Scientist: The target is an antitoxin SocA-like Panacea domain-containing protein from unclassified archaea, and the starting design is a 71-residue minibinder.

Target: MAVSLRKKKLAGFVEALKEASVLDFKVSYFNNRLKLQKLVYLADAYYRIKLGYGNSYNMYIHGPYSPNLAEDYYKIDIITPAETVNLTDEFTRLVKGKSEEWLELAATALMIRKRYPEIDENHVIKLVRSGKPWAEEEVLKDIITELRI

Starting design: MDGFAPQLEGHYTDEEVKEYVKKNYPELKLELIEKLSLKSDDEDGIYEYLYKFKDKDGNIHYINVLSDKEN

This is the structural model for those sequences.
Amino acid sequence: MAVSLRKKKLAGFVEALKEASVLDFKVSYFNNRLKLQKLVYLADAYYRIKLGYGNSYNMYIHGPYSPNLAEDYYKIDIITPAETVNLTDEFTRLVKGKSEEWLELAATALMIRKRYPEIDENHVIKLVRSGKPWAEEEVLKDIITELRI
Amino acid sequence: MDGFAPQLEGHYTDEEVKEYVKKNYPELKLELIEKLSLKSDDEDGIYEYLYKFKDKDGNIHYINVLSDKEN
Repeated sequence: MAVSLRKKKLAGFVEALKEASVLDFKVSYFNNRLKLQKLVYLADAYYRIKLGYGNSYNMYIHGPYSPNLAEDYYKIDIITPAETVNLTDEFTRLVKGKSEEWLELAATALMIRKRYPEIDENHVIKLVRSGKPWAEEEVLKDIITELRI
Repeated sequence: MDGFAPQLEGHYTDEEVKEYVKKNYPELKLELIEKLSLKSDDEDGIYEYLYKFKDKDGNIHYINVLSDKEN
């Protein structure tokens, strides 16, 4: 049975994340599944690393989430013939060392910015915090600056 | 946040998830076609269940359920 290009790219992306010391993905850890969701979103939606999930993201309680990505990491062994995926240095520097909570806020802010490209930064922060009151304003300001959104 | 794709937190049985969609989205006539989860226990102690439904028009909808207990 042929493995789809989307699944081959996902395997390649997971390998690239491990090689860059961004994430050693283990599907058995919820933390890793949440991180992978945000990493794929940031890569696909902002850093032009096209993985084929960009149109399937919705805002969930833990930020942007693609059920199609979840289906792929449950249904297949992530050890499949991989399609090489190159991470940009800019993407790697952004995400290396970041917590799941940082990635969740970054992905959330980006999704809001893409939905409302003309609102000011304070409005983006208010929209993020309306669904995530635990998120501190200064953290969100730093994220917005670092992402340049 | 458009469309049907809820994420629920709590302890739900398969029947309760099916009743949730029947009660909240009756016009879609959702049919459960697949339930996806880890084959083993989650190392962080979170049980996650992805319920894949098909509506009357053939469109796919998901419900993601998070719980600290197995369903």

How does the binder sit?

Colleague: Every structure and outcome here is a computed prediction, with no assay behind it. The binder lays its strands against the target helix carrying P67, A70, E71, Y74 and K75. One binder loop meets target S28 to R33, while the N-terminal stretch runs alongside target Y60 and I61.

Scientist: Binder L50, on the third strand, rests against target A70 and E71. What does L50E do?

Colleague: The mutant is far inferior by the score, with no reliable binding pose. Glutamate probably puts a negative charge where nonpolar packing is needed, close to the target's own acidic E71.

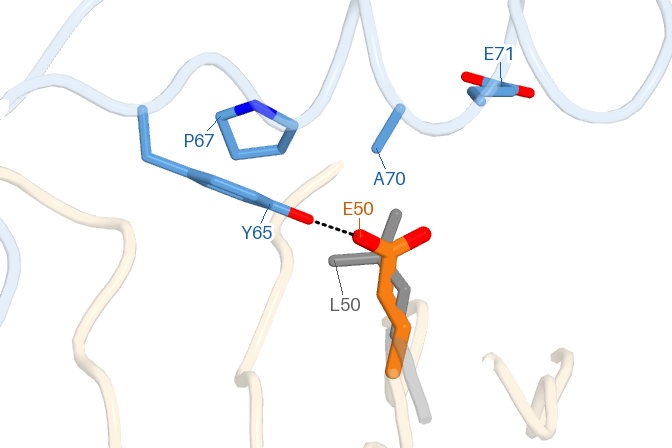
L50E near target Y65, P67, A70 and E71, with the old side chain gray, the new one orange and target residues blue. Only one of the repeated predictions is pictured each time, with dashes for its possible hydrogen bonds; only those that persist from model to model count as bonds in the text.

Scientist: Take L36M+E43D+I46K. On the second strand, L36 touches target E71, Y74 and K75. In the loop, E43 lies against target S28 and Y29, sharing a backbone hydrogen bond with S28, and I46 touches target F30.

Colleague: By the score this is inferior, and its placement is uncertain. Lysine near the target's positive R33 could be unfavorable, but the mutations' effects cannot be separated.

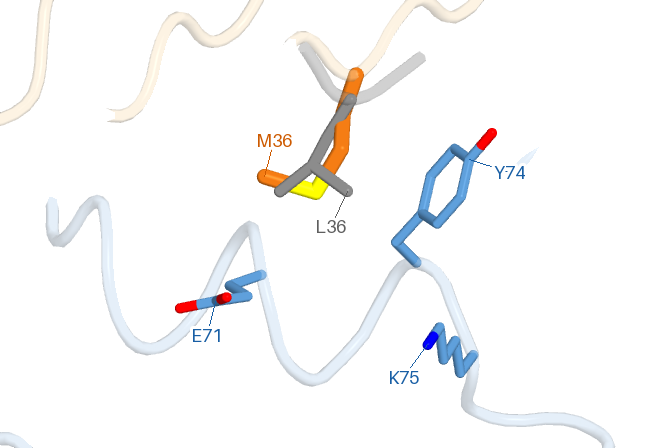
L36M with target E71, Y74 and K75.

Scientist: And E9G+E34F+E48Q? E9 only grazes target I61 and H62. E34 forms a salt bridge with target K75, though it sits near E71. E48 pairs with target R33 and hydrogen-bonds to Y65 and Y74.

Colleague: It comes out far inferior, without a dependable pose. Neither phenylalanine nor glutamine can keep a salt bridge, and glycine may loosen the first strand. Any of these could contribute.

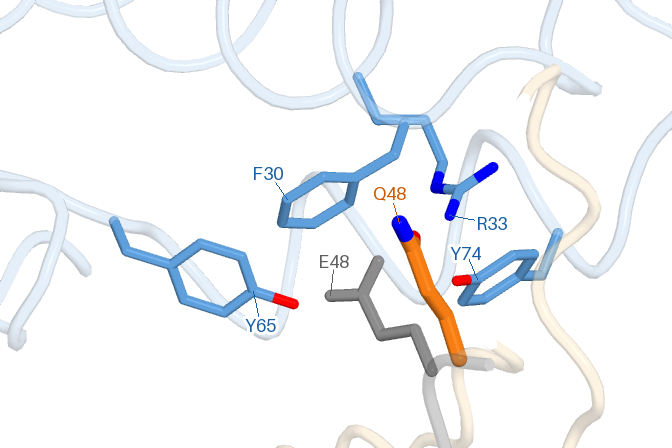
E48Q laid onto the earlier design's pose, with target F30, R33, Y65 and Y74.

Scientist: What about L36E alone, replacing the leucine against target E71, Y74 and K75?

Colleague: The score rates it far inferior, and the complex is unresolved. Glutamate might seem a partner for target K75, but lost hydrophobic packing and repulsion from E71 probably matter more.

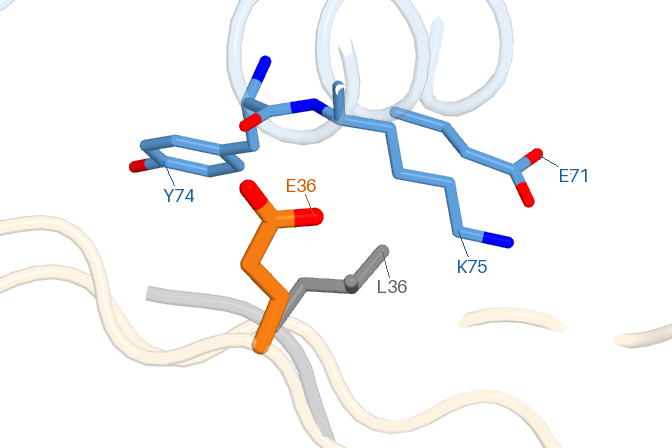
L36E superimposed on the earlier design's pose, beside target E71, Y74 and K75.

Scientist: Binder K52, on the third strand, lies along target E71 and forms a salt bridge with it. How does K52A fare?

Colleague: Far inferior by the score, with no convincing pose. Alanine offers neither the reach nor the charge, which suggests that pairing with target E71 helps anchor the sheet.

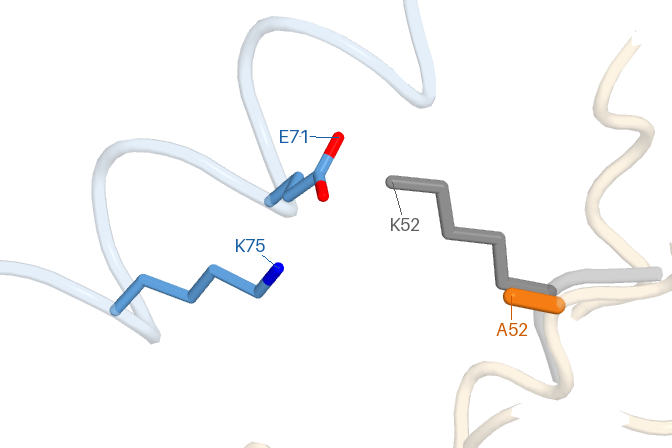
K52A placed on the earlier design's pose, with target E71 and K75.

Scientist: E48R reverses the charge of the residue that engages target R33, Y65 and Y74. What happens?

Colleague: That mutant is also far inferior and cannot be placed reliably. A bulky positive side chain facing target R33 would likely turn attraction into repulsion.

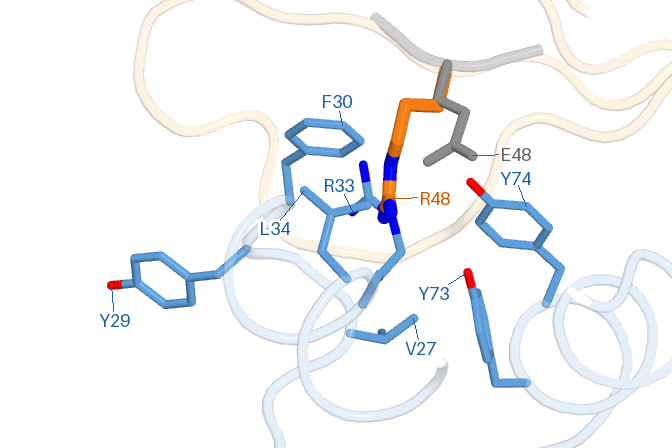
E48R overlaid on the earlier design's pose, with nearby target residues including F30, R33 and Y74.

Scientist: Consider E9D+E48M+L66M. That involves E9 at the fringe of target I61 and H62, E48 with its salt bridge and hydrogen bonds, and fourth-strand L66 against target F30.

Colleague: The result is far inferior by the score, and no firm pose emerges. Methionine cannot replace the polar bonds of E48, a plausible cause, although the other mutations may share responsibility.

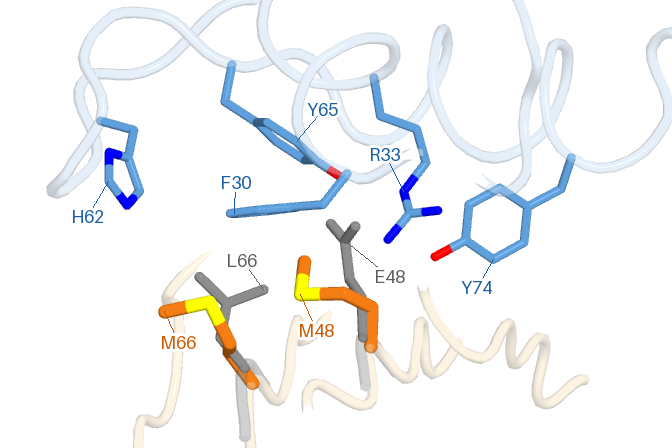
E48M and L66M with target F30, R33, H62, Y65 and Y74.

Scientist: How about M1V+Y62I+N64V? M1 has no lasting target contact. On the fourth strand, Y62 touches target P67 and hydrogen-bonds to E71, while N64 rests on target Y65.

Colleague: This one is inferior, with an uncertain pose. Isoleucine and valine generally suit strands, but these shorter or less polar replacements may fit the target poorly. No single mutation can be blamed.

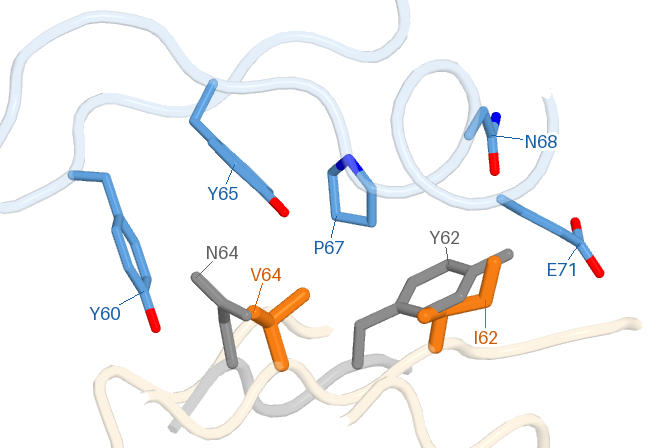
Y62I and N64V with target Y60, Y65, P67, N68 and E71.

Scientist: Second-strand E34 sits between an opposite charge, target K75, and a like charge, target E71. What does neutralizing it with E34Q do?

Colleague: It leaves the design inferior by the score and without a trustworthy pose. The salt bridge to K75 seems worth more than relief from the repulsion.

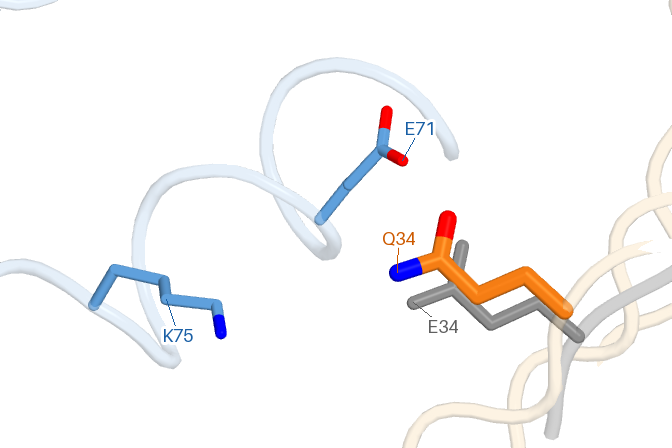
E34Q with target E71 and K75.

Scientist: E48N puts an amide in place of the acid that meets target R33, Y65 and Y74. Does that serve?

Colleague: The mutant is far inferior, again with no settled pose. Asparagine is neutral and shorter, so the site probably needs glutamate's charge, its reach or both.

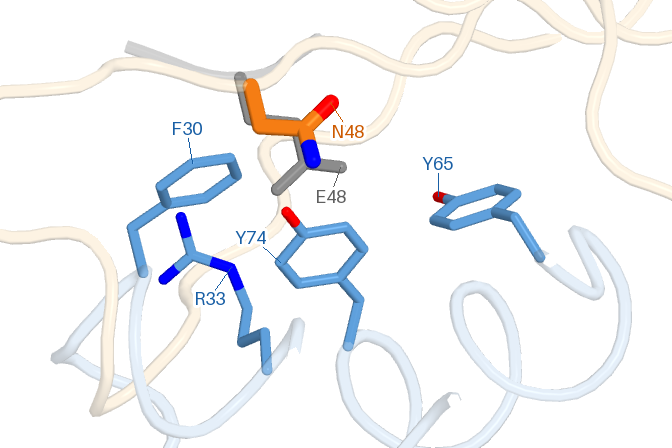
E48N mapped onto the earlier design's pose, with target F30, R33, Y65 and Y74.

Scientist: Now L36F+E43D+I46D. The old residues touch the target helix at E71, Y74 and K75, the S28 and Y29 loop, and F30, respectively.

Colleague: It is about level by the score, so the starting design remains the current lead. F36 keeps target E71 and Y74 but not K75. Neither new aspartate holds a steady contact, while binder D42 gains a hydrogen bond to the target N31 backbone. Those loop contacts may be dispensable, or gains may offset losses.

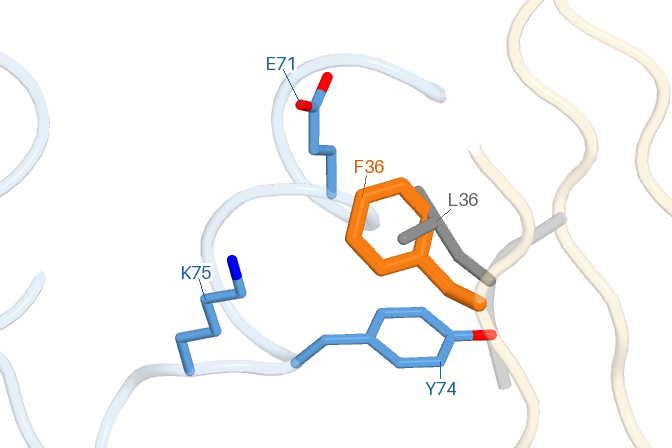
L36F with target E71, Y74 and K75.

Scientist: Binder L38, on the second strand, nestles against target V27, S28 and Y74. What comes of L38I?

Colleague: It is superior by the score and becomes the current lead. I38 touches the same residues, and binder D42 adds a hydrogen bond to the target N31 backbone. Isoleucine's branching near the backbone may steady the strand, though the contacts alone hardly explain the gain.

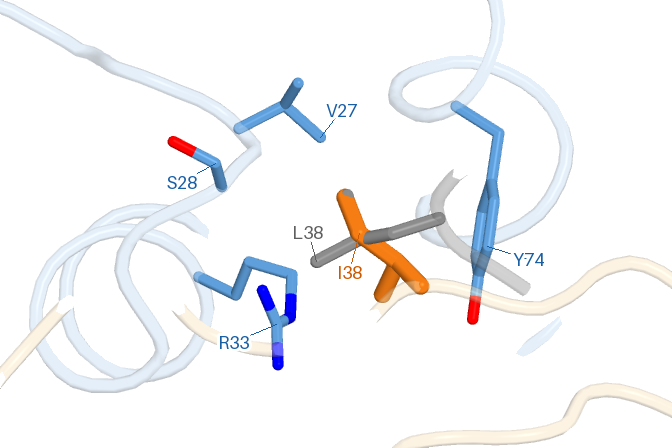
L38I with target V27, S28, R33 and Y74.

Scientist: In this lead, L36 touches target E71 and Y74. What does the same swap, L36I, give?

Colleague: An inferior mutant. I36 keeps both partners, but binder I38 trades target S28 for R33, and Q7 gains a hydrogen bond to the target I61 backbone. The altered branching may nudge the sheet into a poorer fit.

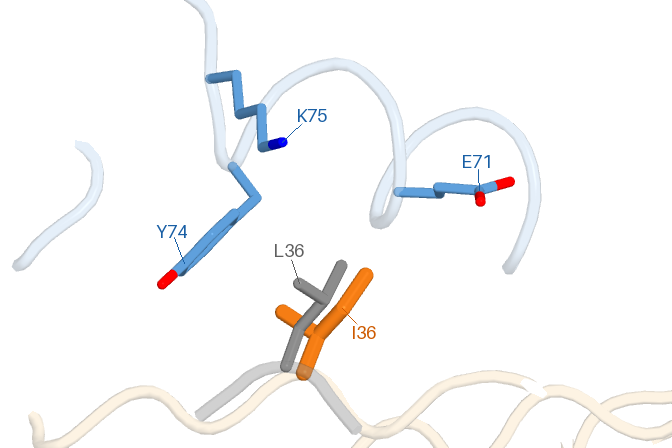
L36I with target E71, Y74 and K75.

Scientist: First-strand E9 rests on target I61 in the current lead. How does E9Y compare?

Colleague: The score finds it superior, making L38I+E9Y the current lead. Y9 still touches I61 and now hydrogen-bonds to its backbone, while binder L36 regains target K75. A less polar side chain probably suits that hydrophobic neighbor better than an acid does.

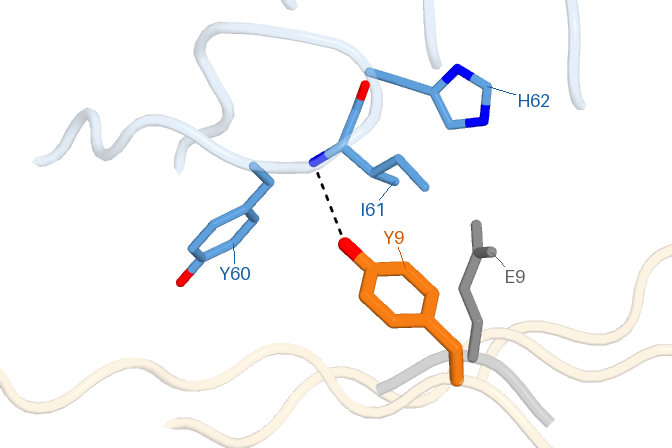
E9Y with target Y60, I61 and H62.

Scientist: Binder P6, in the N-terminal loop, only brushes target Y60. What about P6V?

Colleague: It is far inferior by the score. V6 makes a backbone hydrogen bond to Y60, but binder L36 loses target K75, and binder Y62 loses target N68 and E71. Proline's rigidity may help position the binder, which would explain such distant effects.

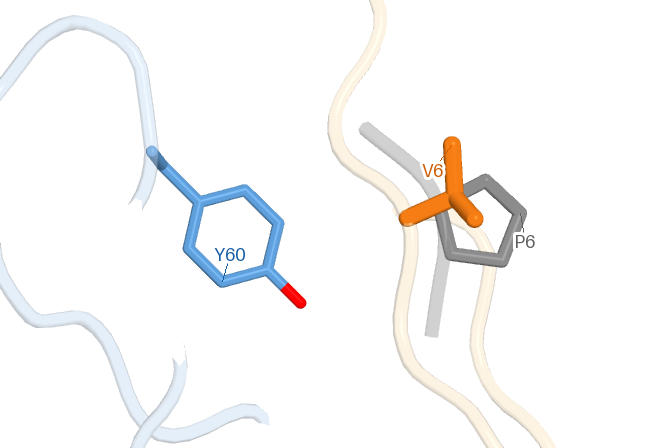
P6V with target Y60.

Scientist: Suppose L36I comes back, now with Y9 present and L36 touching target E71, Y74 and K75.

Colleague: Here it is far inferior. I36 lacks the K75 contact, binder E34 loses its salt bridge to K75, Y9 loses its hydrogen bond to target I61, and I38 leaves target V27. Binder I38 and E48 pick up target Y73, and I46 makes a backbone hydrogen bond to target R33. The interface seems to shift into a less favorable arrangement.

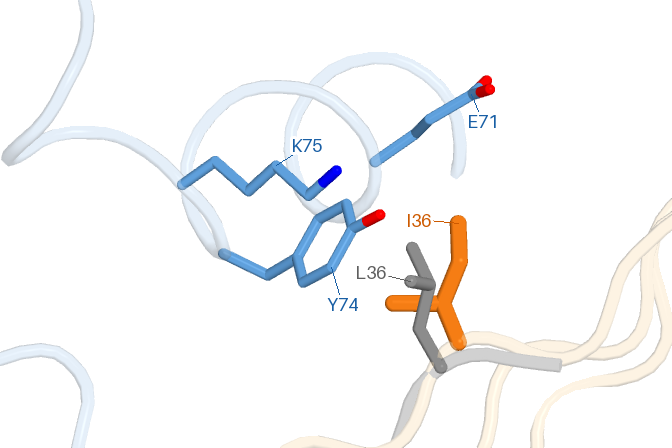
L36I in the Y9 background, with target E71, Y74 and K75.

Scientist: And A5S+P6V+N71Q? A5 makes a backbone hydrogen bond to target Y60 and touches P67. P6 skims Y60, and binder N71, at the C terminus, has no regular partner.

Colleague: By the score it is far inferior, with no credible pose. P6V is the likeliest cause, given its effect alone, but the others are not tested separately.

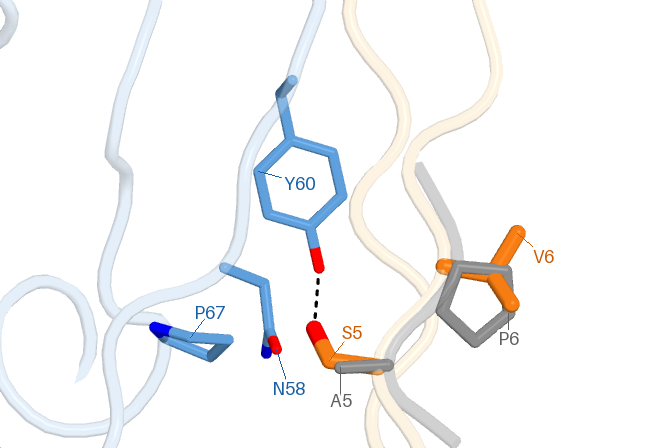
A5S and P6V with target N58, Y60 and P67.

Scientist: What about A5S+Y9V+I46T? A5 contacts target Y60 and P67, Y9 touches target I61 and hydrogen-bonds to its backbone, and I46 lies against target F30.

Colleague: This mutant is superior by the score and becomes the current lead. S5 keeps the Y60 backbone bond but loses P67, V9 keeps the I61 packing without the hydrogen bond, and T46 stays on F30. Binder Q7 now bonds to the target I61 backbone, L50 reaches target P67, and N64 reaches target Y60. Smaller side chains at 9 and 46 may let the sheet settle closer, but the credit belongs to the combination.

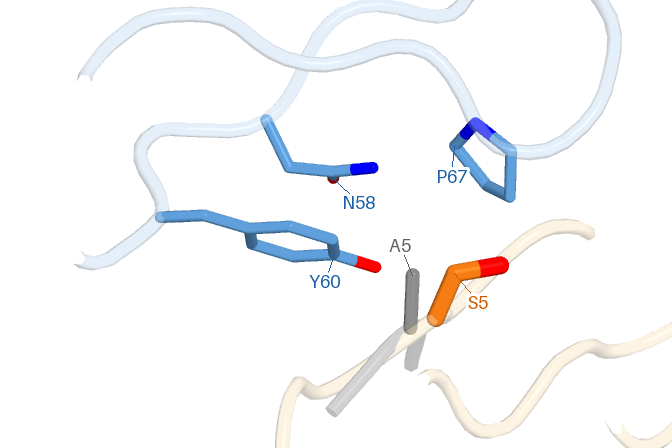
A5S with target N58, Y60 and P67.

Scientist: Which design is best overall?

Colleague: That one, A5S+E9V+L38I+I46T relative to the start. It is far superior to the starting design by the score, and its interface is predicted with confidence.

Final design: MDGFSPQLVGHYTDEEVKEYVKKNYPELKLELIEKLSIKSDDEDGTYEYLYKFKDKDGNIHYINVLSDKEN

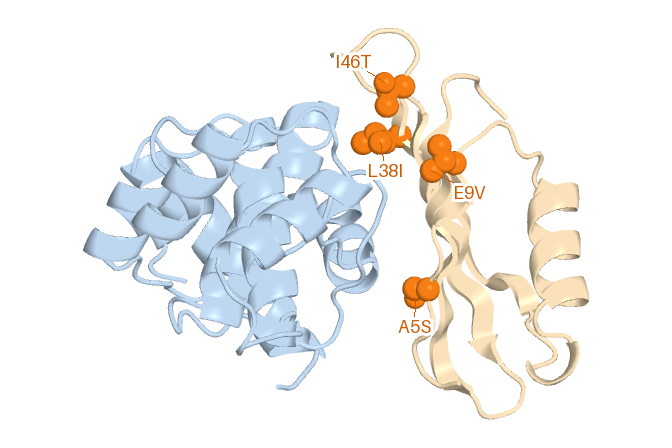
The whole final complex, with the target pale blue, the binder pale orange and side chains that differ from the start as orange spheres.

Scientist: So what does this target want from a binder?

Colleague: The predictions favor a sheet with nonpolar packing flanked by matched charges. Leucines at binder 36 and 50 cover the target helix, and isoleucine at 38 meets target V27, S28 and Y74. Binder E48 pairs with target R33, K52 with target E71, and E34 with target K75. Binder Y62 and N64 add packing and hydrogen bonds, though they are only mutated together.

At the edges, the predictions favor keeping P6 and placing an uncharged residue at 9 against target I61. The binder loop around D41 and D42 bonds to the target backbone, while position 46 looks more tolerant. They disfavor acids at 36 or 50, isoleucine at 36, valine at 6, and removing or reversing the charges in those salt bridges.